Client: The site I want to bind mixes greasy leucine, valine and proline side chains with charged groups and exposed backbone. How does a nanobody cover the nonpolar parts while leaving the polar groups with partners? The target is a pyocin activator PrtN family protein from Pseudomonadota.

Target sequence: MSISLREAFLDAILDGTLGKGLLVTRQEVIALFPGFSENYKKVFLSNSEMSTATHSPTYKKFTQRVSDGIYRVHPQVLVERLSEREQQLAG

Starting nanobody: EVQLVESGGGLVQPGRSLTLSCAASGFTVSDFVMGWYRQAPGKQRELVAAIDNTGTMYADSVKGRFTISRDNAKNSIYLQMNSLRPEDTALYYCAALNLGLRKLYWGQGTQVTVSS

Consultant: We can compare each variant with the baseline, meaning the best design so far. All structures and binding changes here are computed predictions, not measurements. Numbering runs sequentially along each chain and follows no antibody scheme.

Client: The first round is Ala50Gly, in CDR2. Is that a stronger binder, a weaker one, or no change?

Consultant: Essentially no predicted change. Alanine's methyl group rests on the target's Pro75, while glycine has no lasting contact. Hydrogen bonds from binder Arg45 and Asp52 also disappear, so these contacts seem dispensable here. With nothing gained, alanine stays.

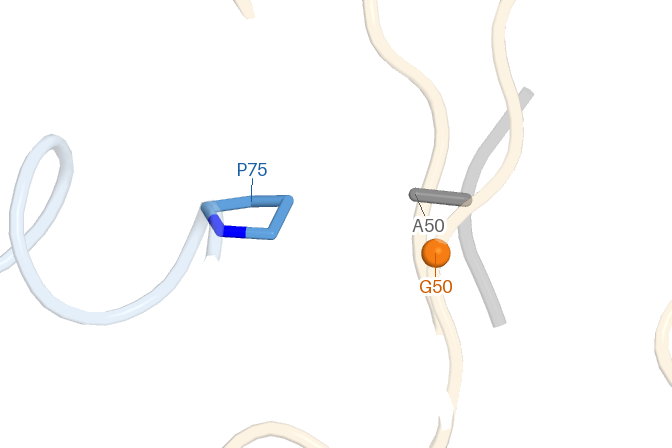
Ala50Gly beside target Pro75, with the old side chain gray, the new one orange and the target blue. Here and below, any dashes link polar atoms that lie close in one sampled model; the discussion ignores those that don't recur across predictions.

Client: I need a binder at least as good as the baseline. Does Thr56Gln, in CDR2, clear that bar?

Consultant: Yes, it is predicted to roughly match it. Threonine only grazes the target's Arg72, and the longer glutamine finds no steady partner. The baseline is unchanged.

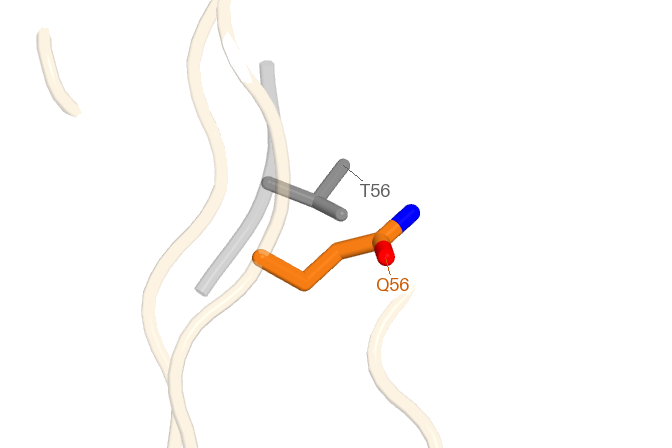
Thr56Gln, with no target residue near enough to be drawn.

Client: How does Leu97Ile+Gly100Tyr, in CDR3, change binding?

Consultant: It severely erodes predicted binding. In the baseline, Leu97 lies against target Leu78, and Gly100 makes a backbone-to-backbone hydrogen bond with target Leu14. The variant cannot be placed reliably on the target, and this pair alone cannot tell us which mutation is responsible. Neither is kept.

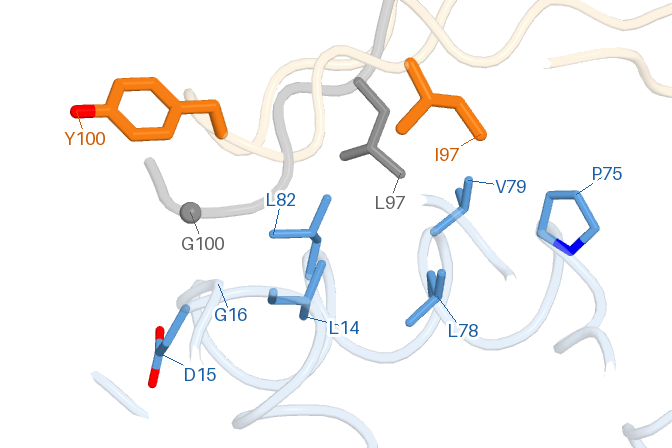
Leu97Ile+Gly100Tyr, with target residues including Leu14, Asp15 and Leu78.

Client: Should Gly100His go into affinity maturation?

Consultant: No, it is expected to undermine binding. No dependable bound arrangement emerges, so I can't describe histidine's contacts. Glycine allows close approach and unusual backbone angles, either of which the bond to target Leu14 may need.

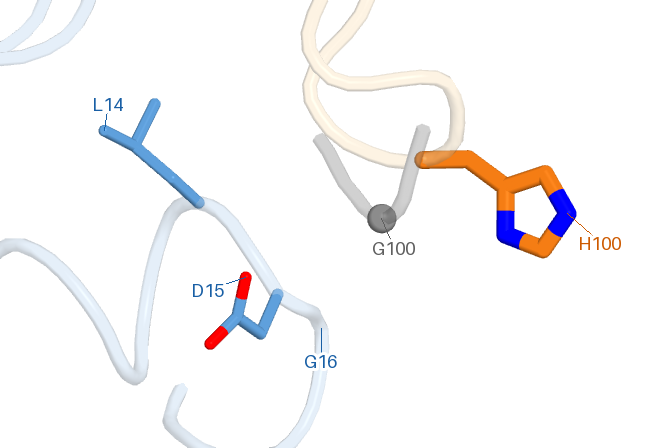
Gly100His near target Leu14, Asp15 and Gly16.

Client: Where does Gly100Leu fall: stronger, weaker or unchanged?

Consultant: Much weaker in the prediction, again with an uncertain placement. Both a polar ring and a hydrocarbon side chain do poorly in place of glycine, which suggests a problem of space or backbone shape beside target Leu14. Glycine stays.

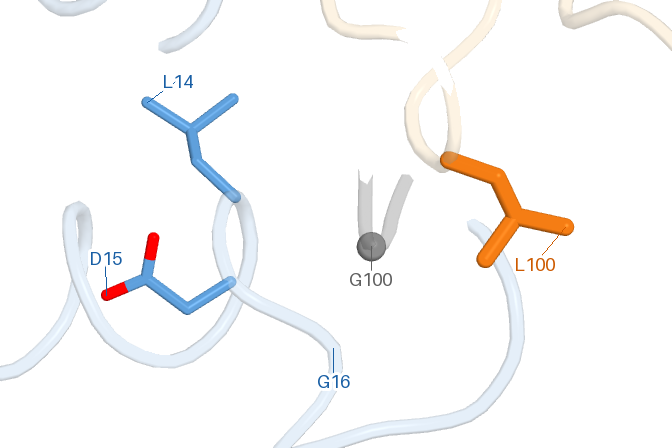
Gly100Leu near target Leu14, Asp15 and Gly16.

Client: Does Leu99Gln, next door in CDR3, at least equal the baseline?

Consultant: No, its predicted binding falls short. Leucine nestles against the target's Ile13 and Gly21. Glutamine still touches Gly21 and adds a hydrogen bond to its backbone, but loses Ile13. That bond probably doesn't repay the cost of stripping water from an amide and giving up nonpolar contact.

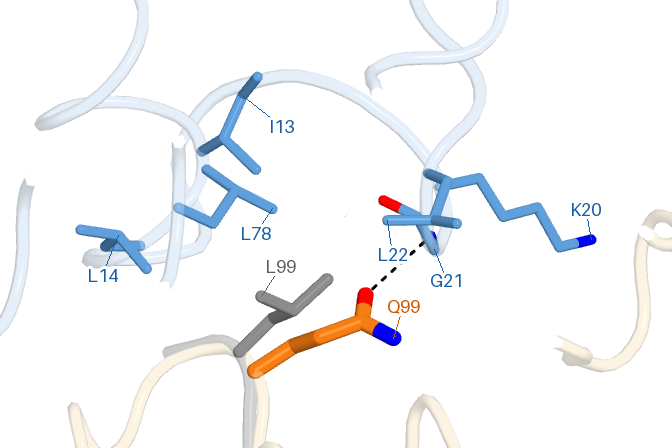
Leu99Gln among target residues including Ile13, Leu14, Gly21 and Leu22.

Client: Briefly, what does Arg102Tyr do in CDR3?

Consultant: It leaves modelled binding about as is. Arginine touches target Leu14 and Leu82 and forms a salt bridge with Asp15, but sits near the target's like-charged Arg85. Tyrosine contacts all four, and hydrogen bonds to Arg85 and the backbone of target Asp11. The gains and losses seem to cancel, and arginine remains.

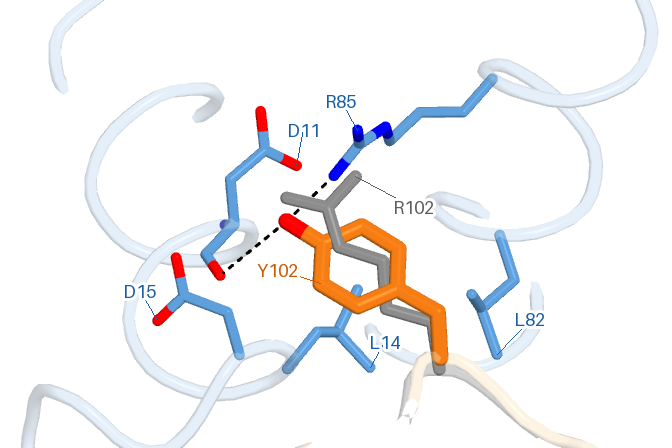
Arg102Tyr with target Asp11, Leu14, Asp15, Leu82 and Arg85.

Client: Is Met57Phe, in CDR2, one to take forward?

Consultant: Yes, it is predicted to boost binding, and it becomes the baseline. Methionine lies along target Gln64, Arg72, Val73 and His74. Phenylalanine keeps Arg72 and His74 and exchanges the others for Leu22 and Pro75, a nonpolar surface that plausibly suits a rigid ring.

The framework contacts shift too. Binder Asp60 gains hydrogen bonds to the target's Thr54 and His55 backbone, while binder Leu47 leaves target His74 and Pro75. The benefit may therefore extend beyond the ring itself.

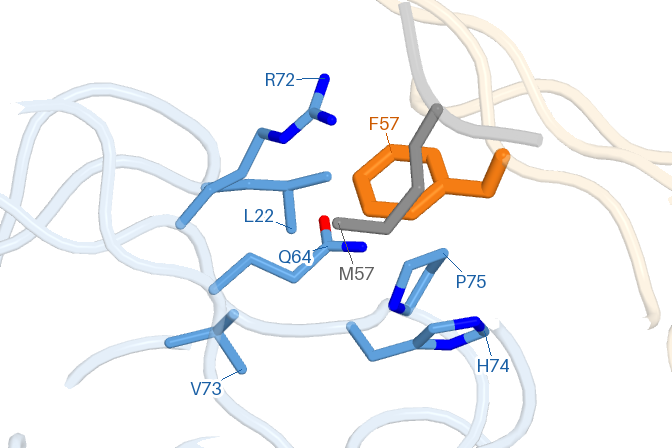
Met57Phe with target Leu22, Gln64, Arg72, Val73, His74 and Pro75.

Client: How would you sort Leu99Glu: stronger, weaker or the same?

Consultant: Far weaker, as computed, with no trustworthy bound structure. The likely difficulty is putting a charge where leucine meets the target around Ile13. A carboxylate is harder to take out of water than an amide, which fits a larger setback than with glutamine.

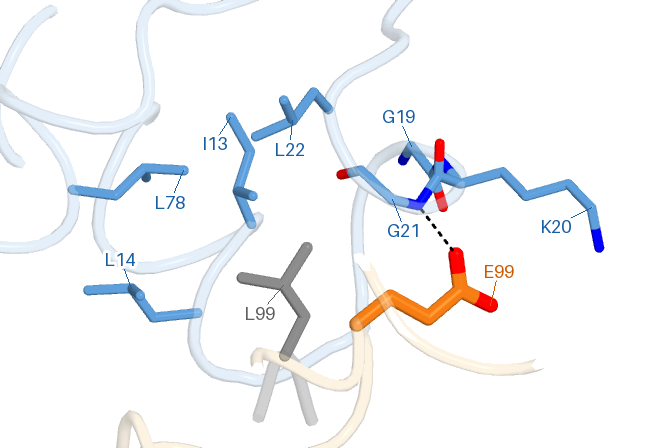
Leu99Glu among target residues including Ile13, Leu14, Gly21 and Leu22.

Client: Is Phe57Trp at least as good as the baseline?

Consultant: Yes, the two are predicted to bind about equally. Tryptophan meets the same target residues: Leu22, Arg72, His74 and Pro75. Its larger ring reaches no additional partner, so one ring appears sufficient. Phenylalanine is retained.

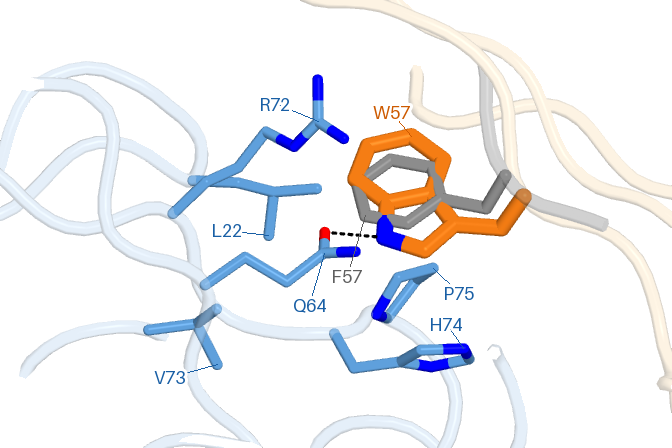
Phe57Trp with target residues including Leu22, Arg72, His74 and Pro75.

Client: What happens to binding with Gly55Glu, in CDR2?

Consultant: It is expected to drop sharply. Glycine only brushes target Arg72, and although glutamate could in principle pair with that arginine, the variant has no reliable placement. The contacts don't explain the loss. Perhaps the loop needs glycine to turn properly.

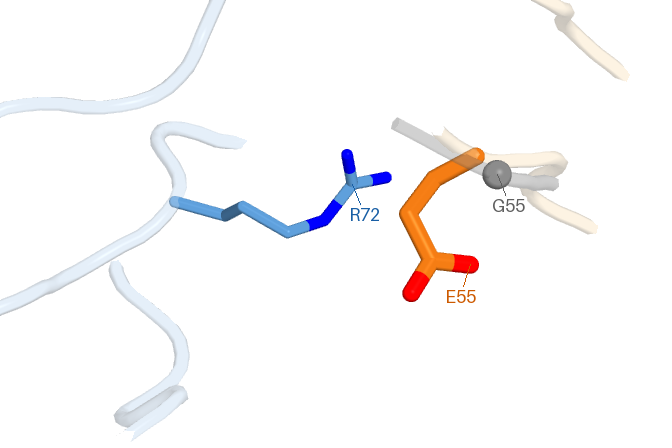
Gly55Glu near target Arg72.

Client: Should Phe57Tyr+Gly100Ala be carried into maturation?

Consultant: No, the pair is predicted to weaken binding greatly. It adds a hydroxyl to the ring lying against target Leu22 and Pro75, and a methyl where CDR3 bonds to target Leu14. The new contacts are too uncertain to read. Earlier rounds cast suspicion on losing Gly100, but this one doesn't separate the mutations.

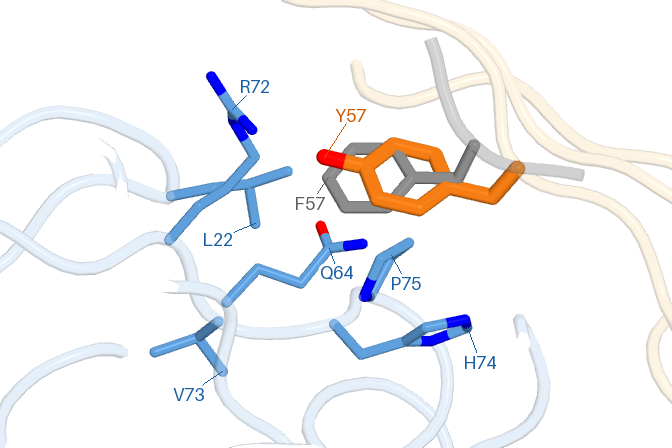
Phe57Tyr with target residues including Leu22, Arg72, His74 and Pro75.

Client: Which bin does Arg102Ser belong in: stronger, weaker or no change?

Consultant: Stronger, by prediction, and it is the new baseline. Serine gives up the salt bridge to target Asp15 but hydrogen bonds to that residue instead. It also makes two hydrogen bonds to the backbone of target Leu14, one through its own backbone and one through its hydroxyl.

Removing the positive charge near target Arg85 may help. Tyrosine removes it too without a net gain, however, so I suspect serine's close fit against the backbone matters.

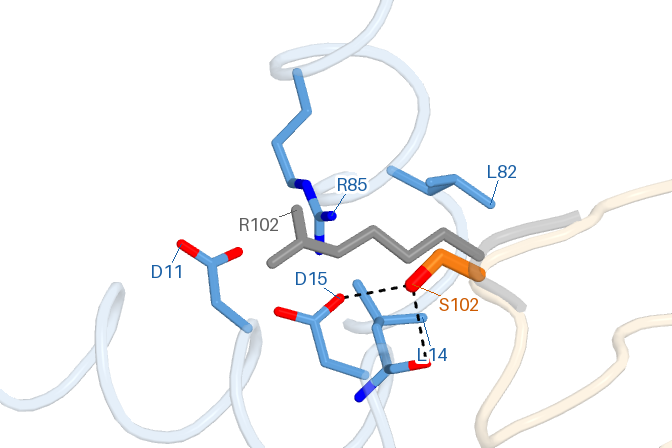
Arg102Ser with target Asp11, Leu14, Asp15, Leu82 and Arg85.

Client: Does Gly55Ser+Ser102Ile meet the bar that baseline sets?

Consultant: No, its computed binding falls far short, and its position on the target is unresolved. Isoleucine lacks the hydroxyl that serine offers target Leu14 and Asp15, while replacing Gly55 may strain CDR2 near target Arg72. Either or both could be responsible, and both are dropped.

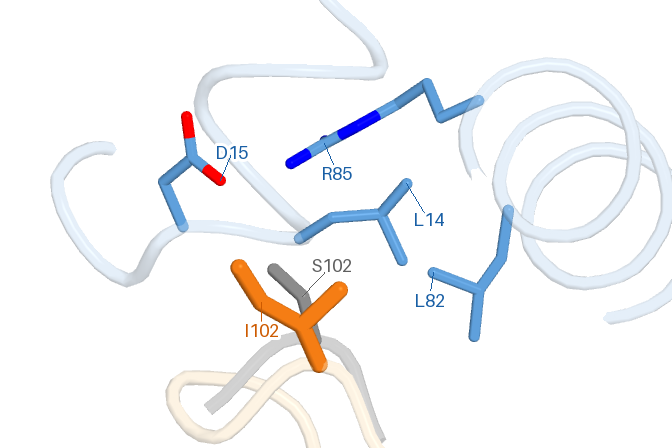
Ser102Ile with target Leu14, Asp15, Leu82 and Arg85.

Client: How does Thr56Pro+Leu101Gln affect binding?

Consultant: It boosts predicted binding, and both mutations join the baseline. In CDR2, where threonine hardly reaches target Arg72, proline's backbone accepts a hydrogen bond from it. Binder Gly55 gains a backbone bond to the same arginine and binder Thr54 settles against it, though binder Tyr37 loses target Val79.

In CDR3, residue 101 only skims target Leu14 as either leucine or glutamine. Proline may hold CDR2 in a helpful shape, but neither mutation appears alone, so the credit belongs to the pair.

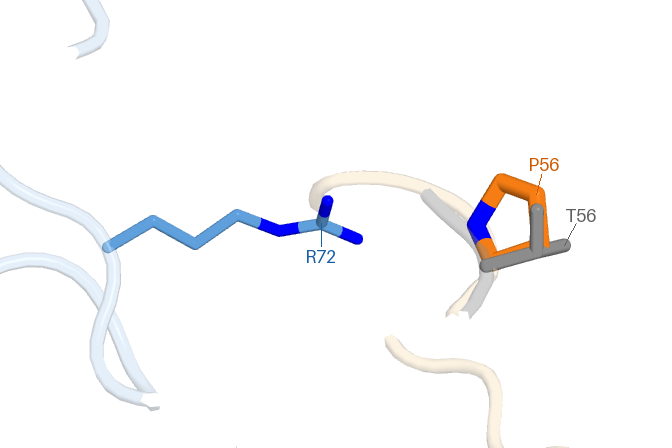
Thr56Pro beside target Arg72.

Client: Would you include Ala59Gln, in CDR2, in further maturation?

Consultant: It's optional, since predicted binding seems unaffected. Both side chains make only glancing contact with target Ser56. Binder Tyr37 regains target Val79 without evident benefit, and the baseline keeps alanine.

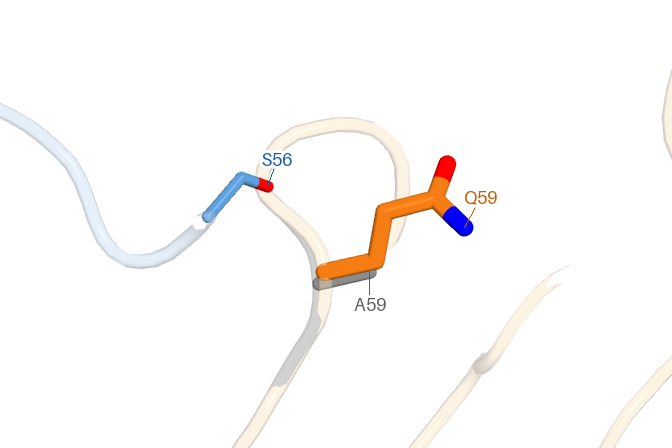
Ala59Gln near target Ser56.

Client: And Gly100Ala by itself: stronger, weaker or unchanged?

Consultant: Weaker in the model, so glycine stays. Alanine loses the backbone bond to target Leu14, and its neighbours suffer too. Binder Leu99 comes away from target Ile13 and Leu14, and binder Ser102 loses its backbone-to-backbone bond with Leu14. One methyl seems enough to unseat this stretch.

The loss is smaller than with Phe57Tyr+Gly100Ala, which hints at a cost from tyrosine, although the baselines differ.

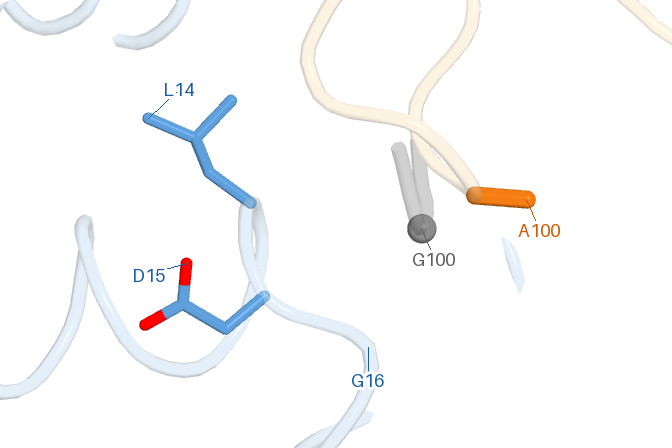
Gly100Ala near target Leu14, Asp15 and Gly16.

Client: Does Phe57Gln hold up against the baseline?

Consultant: No, it is predicted to bind less well. Glutamine keeps target Arg72 and Pro75 but loses Leu22 and His74. The bond from binder Pro56 to Arg72 also goes, and a new one from binder Lys63 to target His55 doesn't compensate. A flexible polar chain probably covers this patch less fully than a ring.

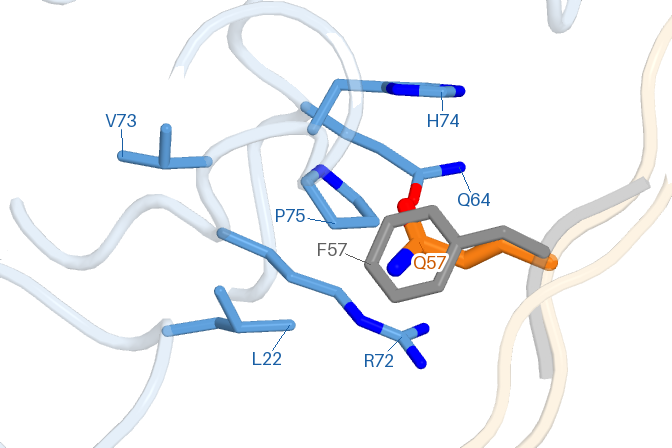
Phe57Gln with target residues including Leu22, Arg72, His74 and Pro75.

Client: Which design comes out best overall?

Consultant: The one carrying Thr56Pro+Met57Phe+Leu101Gln+Arg102Ser. It is predicted to bind far better than the starting nanobody, and its interface is modelled with confidence.

Final sequence: EVQLVESGGGLVQPGRSLTLSCAASGFTVSDFVMGWYRQAPGKQRELVAAIDNTGPFYADSVKGRFTISRDNAKNSIYLQMNSLRPEDTALYYCAALNLGQSKLYWGQGTQVTVSS

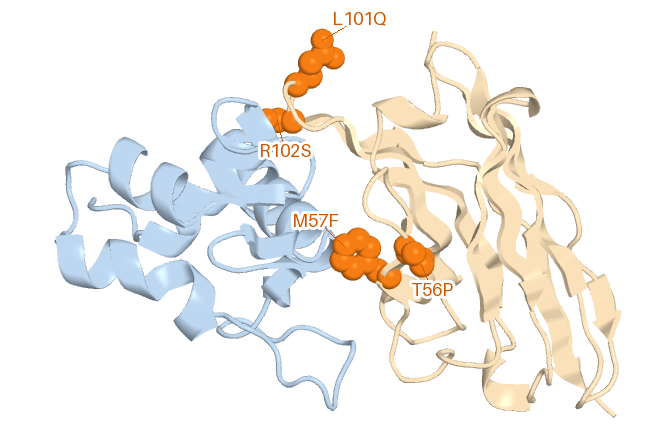
The whole final complex, with the target pale blue, the binder pale orange and the side chains that differ from the start as orange spheres.

Client: So what does this target want from a binder?

Consultant: The predictions favor two main contact regions. In CDR3, they favor nonpolar leucine at 99 against target Ile13, Leu14, Gly21 and Leu22, glycine at 100 for the backbone bond to Leu14, and a small hydrogen-bonding serine at 102 facing Leu14 and Asp15.

In CDR2, they favor phenylalanine or tryptophan at 57, over target Leu22, Arg72, His74 and Pro75. Beside it, binder Thr54, Gly55 and Pro56 offer hydrogen bonds to Arg72, though proline's benefit is seen only together with Gln101. Binder Asp60 adds polar contacts from the framework to the target loop around His55.

Avoid any side chain at binder position 100, polar or charged replacements at 99, and glutamine at 57. Keep Gly55 as well: both variants that replace it fare much worse in the predictions, although only the glutamate is tested alone.